The target is a GYD domain-containing protein, with this sequence: MSTYLYHLVQTPATLAKLIAAPEDRRQTIEPIYKAVGGSVLGFWYGVGGTDVYVLGDLPDDVVATALATRVTSSGAFSSVTTTKLLTVADMLTALGGSAATAAYRAPGEPA

The starting design is a 73-residue minibinder: SELEEVEAKIESVELQMKAVEKMMERAEEDEANEEEPEFTPEELEIIFEFANEMMESLEAMYEALEEKKAALN

In silico complex, binder last:
């Protein structure tokens, strides 16, 4: 289980459709997340209305990619970006691992 | 190489197809659960429609990638 942030940019055509027939897109996506074993943590629009941000938990990178692929193929969005997030605990673990490799010298680094 | 990139994409698509199959299996099991369903009929319709569209897109990608792979060999 990992946390992913989707950033979606709606096309003008998509915005026109939503203006004509407004709908709660969070209600549409929540069952899909649950069906893959995940959950929606948050759903927001950027001020201006073109940007959509969906924060949620998904089982793994494969599931996260499958959802992004389907959303991209729909043509409703001009951009779909997926960011996999680290918790603070994850980051502290990574920093501890970097300290343990302090003896490592990258190619070209001074002694 | 271009061939290695195409092969990696094919593997990714196959894994995504398996994930969609699991999503569909969960929804089918819930649909058959008359006593304690997790989803409403309306939610199941959303899930099945989305999963079918996911599979259609992935199948199209799989075929295009297999064709590209054949042309590189």
């Amino acid at each position: 289980m990992s946390t992913y942030l989707y950033h979606l940019v709606q096309t003008p055509a998509t915005l026109a459709k939503l203006i004509a027939a407004p709908e709660d897109r969070r209600q549409t996506i929540e069952p899909i997340y649950k069906a893959v074993g995940g959950s929606v943590l948050g759903f927001w629009y950027g001020v201006g209305g073109t940007d959509v941000y969906v924060l949620g938990d998904l089982p793994d990178d494969v599931v996260a990619t499958a959802l992004a692929t389907r959303v991209t193929s729909s043509g409703a969005f001009s951009s779909v970006t997926t960011t996999k997030l680290l918790t603070v605990a994850d980051m502290l673990t990574a920093l501890g691992g970097s300290a343990a490799t302090a003896a490592y010298r990258a190619p070209g680094e001074p002694a | 190489s271009e061939l290695e990139e195409v092969e990696a994409k094919i593997e990714s698509v196959e894994l995504q197809m398996k994930a969609v199959e699991k999503m569909m299996e969960r929804a089918e099991e819930d649909e058959a659960n008359e006593e304690e369903p997790e989803f409403t009929p309306e939610e199941l319709e959303i899930i099945f429609e989305f999963a079918n569209e996911m599979m259609e897109s992935l199948e199209a990608m799989y075929e295009a990638l297999e064709e590209k792979k054949a042309a590189l060999n």

All structures and outcomes here are computed predictions, and none has been tested in the laboratory.

## Round 1: position 43

The first mutation is glutamate 43 to alanine, in the binder's second helix, where the glutamate rests against the target's Pro31. The variant is predicted to bind far worse and is set aside. It has no reliable modelled position on the target, so its contacts cannot be read. Alanine may be too short to cover the proline, or the lost charge may matter.

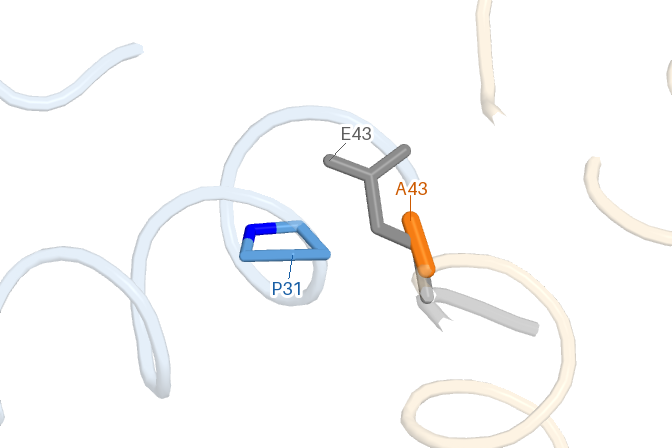
Glutamate 43 to alanine beside target Pro31, with the old side chain gray, the new one orange and target residues blue. Dashes in these pictures mark polar contacts in a single prediction; a bond that most other predictions lack is treated as absent in the text.

## Round 2: position 26

Arg26, in the binder's first helix, hydrogen-bonds to the backbone of the target's Lys34 and touches its Ala35. Changing arginine 26 to methionine has a strongly negative predicted effect. The binder's placement becomes uncertain, perhaps because the starting design relies on a hydrogen bond that the methionine side chain cannot donate.

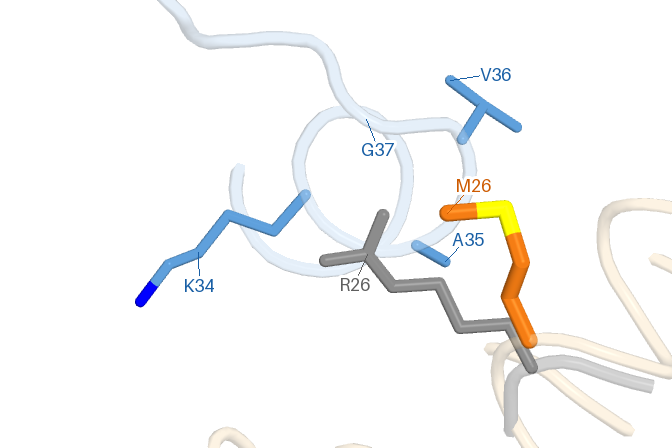
Arginine 26 to methionine, near target Lys34 and Ala35.

## Round 3: position 16

This round changes glutamine 16 to asparagine in the binder's first helix. The glutamine lies against the target's Thr65 and Ala66 and hydrogen-bonds to its Thr69. The mutation is predicted to be very harmful, and no dependable complex emerges. Asparagine keeps the amide but is one carbon shorter, which suggests that reach matters here.

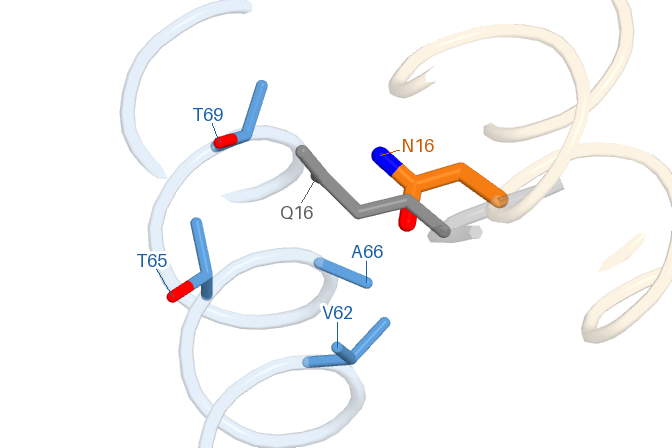
Glutamine 16 to asparagine, with target Thr65, Ala66 and Thr69.

## Round 4: position 26

Still on the starting design, mutating arginine 26 to valine replaces the side chain that meets the target's Lys34 backbone and Ala35. This variant is predicted to bind worse and is dropped. Where it sits is unclear. Like methionine, valine offers no side-chain hydrogen bond, and in this sequence nothing seems to make up for that.

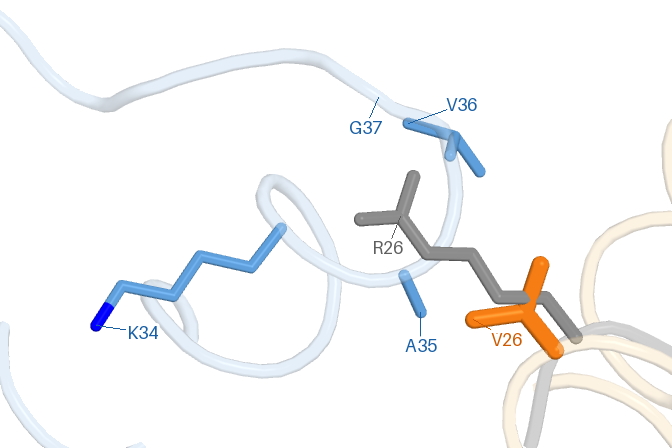
Arginine 26 to valine, near target Lys34 and Ala35.

## Round 5: positions 23, 39 and 53

Three binder mutations come together: methionine 23 to glutamate, phenylalanine 39 to tryptophan and glutamate 53 to aspartate. Met23, in the first helix, covers target Ile32, Ala35 and Val36. Phe39, in the loop, meets target Pro31, Lys34 and Ala35, while Glu53, in the second helix, forms a salt bridge with target Arg70.

The predicted effect is strongly negative, and the binder cannot be placed with confidence. Putting a charge against the nonpolar patch under Met23 is a plausible cause, but the three changes cannot be separated.

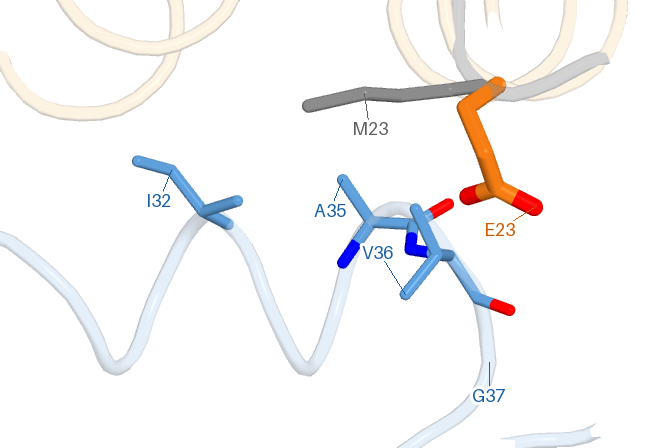
Methionine 23 to glutamate, laid onto the earlier design's pose beside target Ile32, Ala35 and Val36.

## Round 6: position 54

From the binder's second helix, Met54 nestles against the target's Ala66, Leu67 and Arg70. With the change of methionine 54 to lysine, the design is predicted to bind far worse. No trustworthy arrangement of the chains results. Lysine probably suffers from bringing a positive charge into a largely nonpolar site next to an arginine.

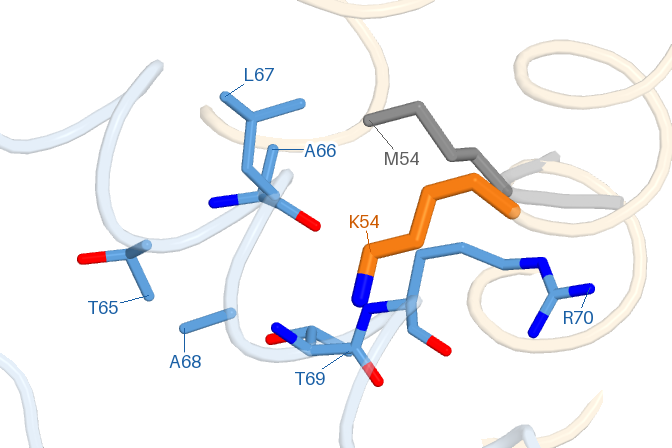
Methionine 54 to lysine, laid onto the earlier design's pose near target Ala66, Leu67 and Arg70.

## Round 7: position 57

Next comes serine 57 to aspartate, in the binder's second helix, where the serine hydrogen-bonds to the target's Ser73. The variant is predicted to bind far better and becomes the best design so far. Asp57 still touches Ser73, without the hydrogen bond, and now forms a salt bridge with target Arg70. Pairing a second acid with that arginine likely explains the gain.

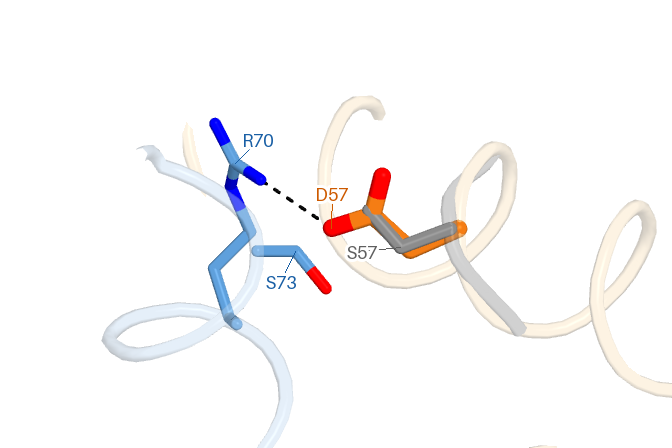
Serine 57 to aspartate, with target Arg70 and Ser73.

## Round 8: positions 4, 14 and 15

The binder's first helix takes three mutations: glutamate 4 to alanine, glutamate 14 to glutamine and leucine 15 to lysine. Neither glutamate has a lasting contact with the target, while the leucine touches target Val62. The set is predicted to be harmless, but brings no gain and is not kept. Ala4 and Gln14 stay out of the interface, and Lys15 still meets Val62, presumably through the nonpolar stem of its side chain.

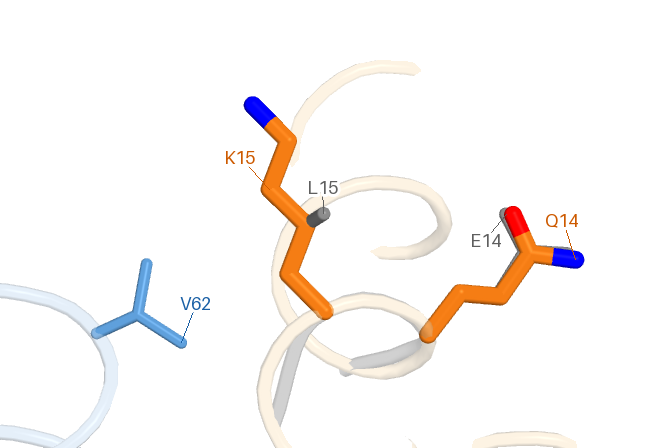
Leucine 15 to lysine and glutamate 14 to glutamine, with target Val62.

## Round 9: positions 43, 47 and 57

This round combines glutamate 43 to aspartate, isoleucine 47 to methionine and aspartate 57 to phenylalanine, all in the binder's second helix. Glu43 touches target Pro31, Ile47 touches target Pro31 and Ala35, and Asp57 meets target Arg70 and Ser73.

Together they are predicted to be very harmful, leaving the binding geometry unresolved. Phenylalanine cannot keep the salt bridge to Arg70, a likely cost, though the other two changes may contribute.

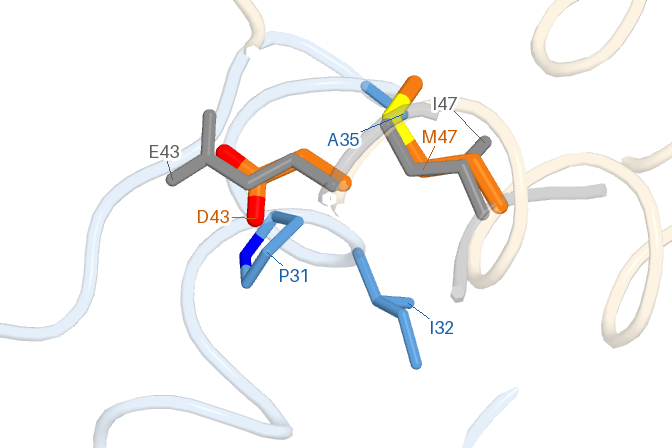
Isoleucine 47 to methionine and glutamate 43 to aspartate, near target Pro31, Ile32 and Ala35.

## Round 10: positions 26, 47 and 53

Here the binder's mutations are arginine 26 to valine, isoleucine 47 to valine and glutamate 53 to aspartate. On the target, the arginine meets the Lys34 backbone and Ala35, the isoleucine meets Pro31 and Ala35, and the glutamate pairs with Arg70. The predicted effect is positive, and all three are carried forward.

Val26 keeps only the Ala35 contact, Val47 keeps both of its partners, and Asp53 touches Arg70 without a salt bridge in this model. Elsewhere, the backbone of binder Glu38 gains a hydrogen bond to target Lys34, and binder Ile46 reaches target Pro31. Smaller side chains may let the binder settle differently, but no single mutation can take the credit. Val26 alone is unfavorable in the starting design, so its effect seems to depend on the surrounding sequence.

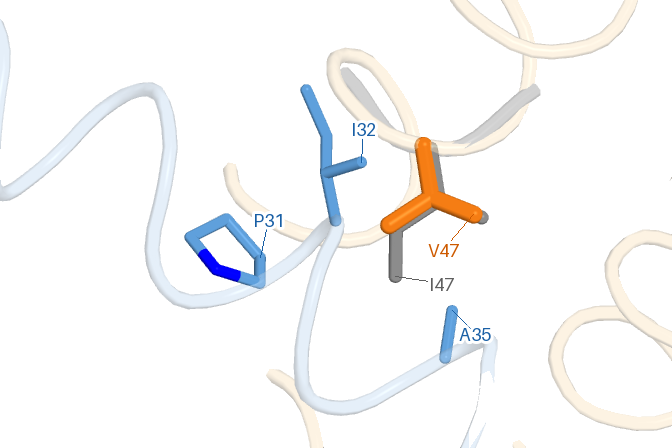
Isoleucine 47 to valine, with target Pro31, Ile32 and Ala35.

## Round 11: position 38

In the binder's loop, Glu38 now engages the target's Lys34 through packing, a salt bridge and the backbone hydrogen bond. Changing glutamate 38 to aspartate is predicted to be neutral, so the glutamate stays. Asp38 loses the salt bridge but keeps the other interactions, suggesting that this particular charge pair adds little.

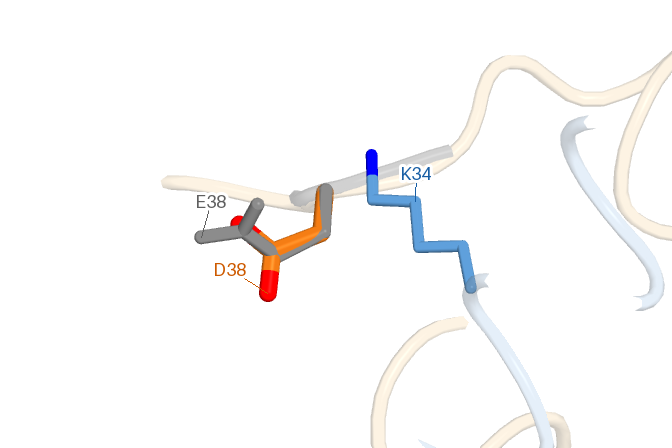
Glutamate 38 to aspartate, beside target Lys34.

## Round 12: position 39

The mutation of phenylalanine 39 to leucine alters the binder loop residue that lies across the target's Pro31, Lys34 and Ala35. The result is predicted to bind far worse, and its position on the target is uncertain. Leucine is also hydrophobic, so the size or flat shape of the ring is probably what counts.

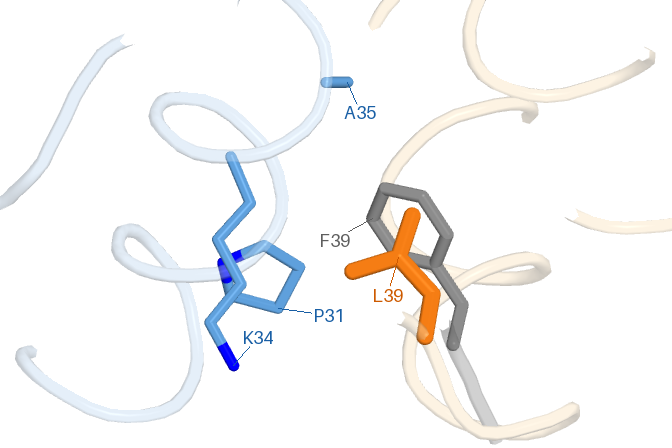
Phenylalanine 39 to leucine, near target Pro31, Lys34 and Ala35.

## Round 13: position 19

Ala19, in the binder's first helix, only grazes the target's Val62 and Val63. Mutating alanine 19 to valine is predicted to be helpful, and the change joins the best design so far. Val19 sits against both valines and target Ala66, likely filling space that alanine leaves empty. This appears to outweigh looser contacts between binder Val26 and target Ala35, and between binder Met54 and target Leu67.

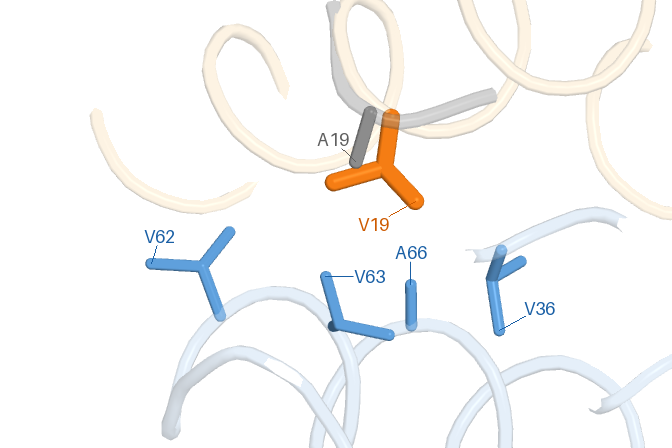
Alanine 19 to valine, among target Val36, Val62, Val63 and Ala66.

## Round 14: position 54

This round changes methionine 54 to tyrosine, at a binder position now touching the target's Ala66 and Arg70. The predicted effect is negative, and methionine is retained.

Tyr54 hydrogen-bonds to the Ala66 backbone and still touches Arg70. Binder Val26 regains target Ala35, and binder Glu43 forms a salt bridge with target Lys34. However, binder Leu15 leaves target Val62, and binder Gln16 loses target Thr65 and Thr69. The bulky ring may shift the first helix, costing more than the new bonds return.

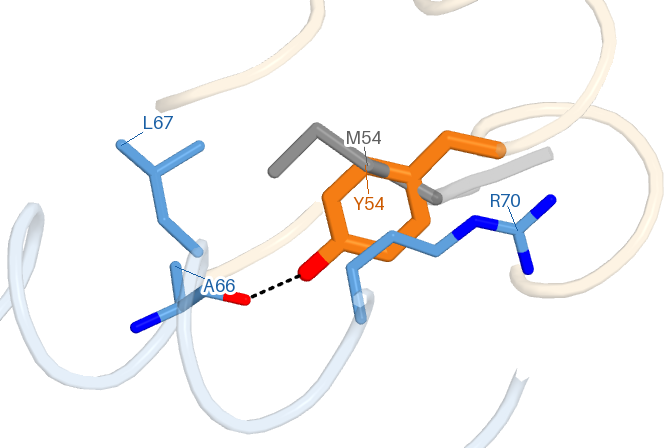
Methionine 54 to tyrosine, with target Ala66, Leu67 and Arg70.

## Round 15: position 39

The change of phenylalanine 39 to leucine returns, now in a binder carrying Val19. The ring still covers the target's Pro31, Lys34 and Ala35 beforehand. Again the mutation is predicted to be very harmful.

This time the contacts can be read: Leu39 keeps Pro31 and Lys34 but misses Ala35, which binder Val26 touches instead. Binder Asp57 gains a hydrogen bond to target Ser73 but packs less against target Arg70. Leucine seems too small to span the ring's whole patch.

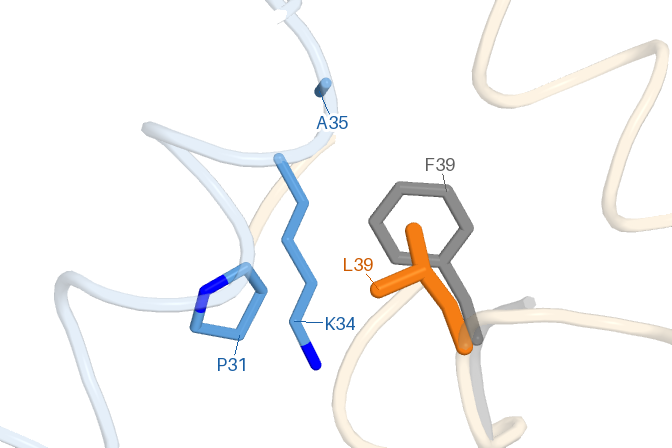
Phenylalanine 39 to leucine, with target Pro31, Lys34 and Ala35.

## Round 16: position 19

The binder's Val19 fits against the target's Val62, Val63 and Ala66. After the mutation of valine 19 to leucine, the design is predicted to bind far worse, so valine stays.

Leu19 keeps Val63 but trades the other two for target Val36. As in round 14, binder Leu15 loses target Val62 and binder Gln16 loses target Thr65 and Thr69, while binder Glu43 pairs with target Lys34. The site appears to have a narrow size preference, with alanine underfilling it and leucine displacing its neighbors.

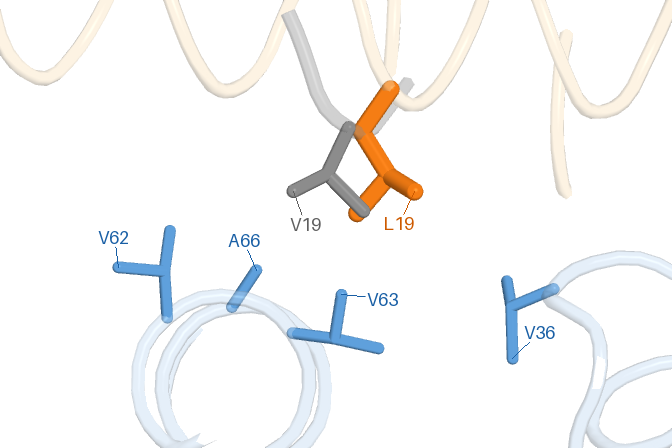
Valine 19 to leucine, among target Val36, Val62, Val63 and Ala66.

## Round 17: positions 26, 39 and 53

The binder receives valine 26 to phenylalanine, phenylalanine 39 to methionine and aspartate 53 to glycine. In the best design so far, Val26 just brushes target Ala35, Phe39 covers target Pro31, Lys34 and Ala35, and Asp53 now has a salt bridge with target Arg70. The combination is predicted to bind worse and is discarded.

Phe26 lies against Lys34 and Ala35, Met39 misses Ala35, and Gly53 scarcely reaches Arg70. Binder Gln16 also loses target Thr65 and Thr69, and binder Val19 loses target Val62. The new ring may partly replace the old one, but the individual effects are unknown.

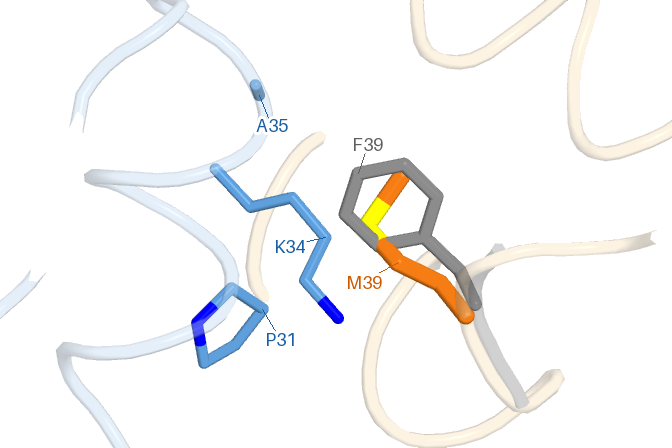
Phenylalanine 39 to methionine, near target Pro31, Lys34 and Ala35.

## Round 18: positions 38, 53 and 61

The binder's mutations are glutamate 38 to leucine, aspartate 53 to threonine and methionine 61 to valine. Glu38 bonds through its backbone to target Lys34, Asp53 pairs with target Arg70, and Met61, in the second helix, rests on target Thr69. The predicted effect is strongly negative, and none is kept.

Leu38 hardly meets Lys34, Thr53 touches Arg70 without a charge to pair with it, and Val61 has no stable partner. Binder Gln16 and Val19 lose the same contacts as in round 17. Several losses across the interface probably add up.

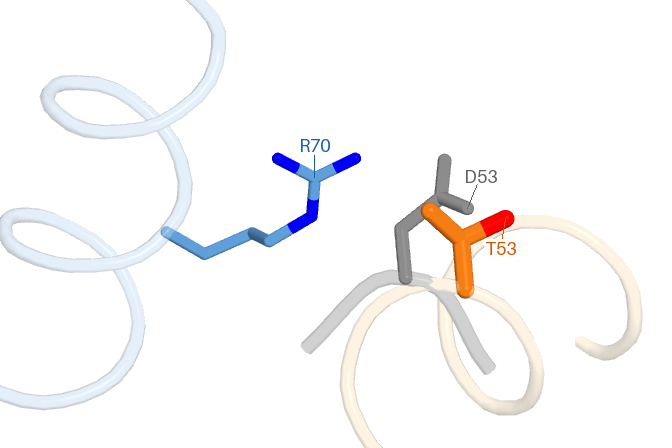
Aspartate 53 to threonine, beside target Arg70.

## The resulting design

The best design overall carries alanine 19 to valine, arginine 26 to valine, isoleucine 47 to valine, glutamate 53 to aspartate and serine 57 to aspartate. It is predicted to bind far better than the start, and its interface is modelled with confidence.

Its sequence is: SELEEVEAKIESVELQMKVVEKMMEVAEEDEANEEEPEFTPEELEIVFEFANDMMEDLEAMYEALEEKKAALN

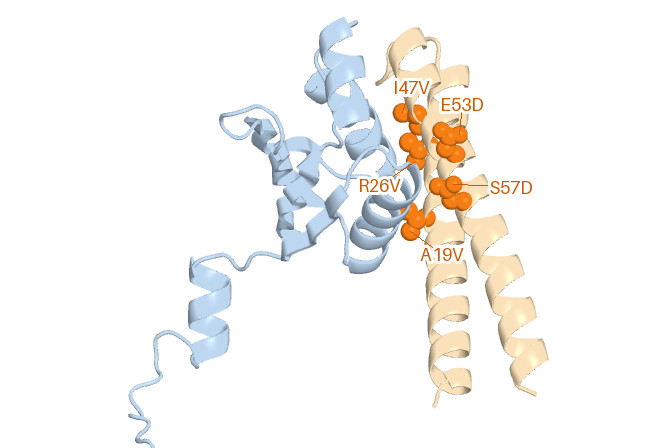
The whole final complex, with the target pale blue, the binder pale orange and side chains that differ from the start as orange spheres.

## What this target wants

The predictions favor a closely fitted hydrophobic face with acidic residues beside the target's Arg70. Binder Asp57 gives the clearest single gain, and Asp53 pairs with the same arginine. Salt bridges to target Lys34 seem to matter less.

Around the target's Pro31, Ile32 and Ala35, the favored binder keeps Phe39, nonpolar Met23, Ile46 and Val47, and the long side chain of Glu43. Binder Phe50 spans target Ile32, Leu67 and Arg70, though neither it nor Ile46 is tested by mutation. Along the target's stretch from Val62 to Arg70, the predictions favor a binder with compact valine at 19, flexible methionine at 54 and glutamine at 16, long enough to hydrogen-bond to target Thr69, which binder Met61 also covers.

The changes to avoid in the binder are shortening Gln16, cutting Glu43 down to alanine, replacing the ring at 39 with leucine, adding bulk at 19 or 54, and putting charge at 54 or, less certainly, 23. Binder Arg26 gives way to valine successfully only alongside other changes. Throughout, the predictions favor new contacts that leave the binder's Gln16 and Phe39 seated against the target.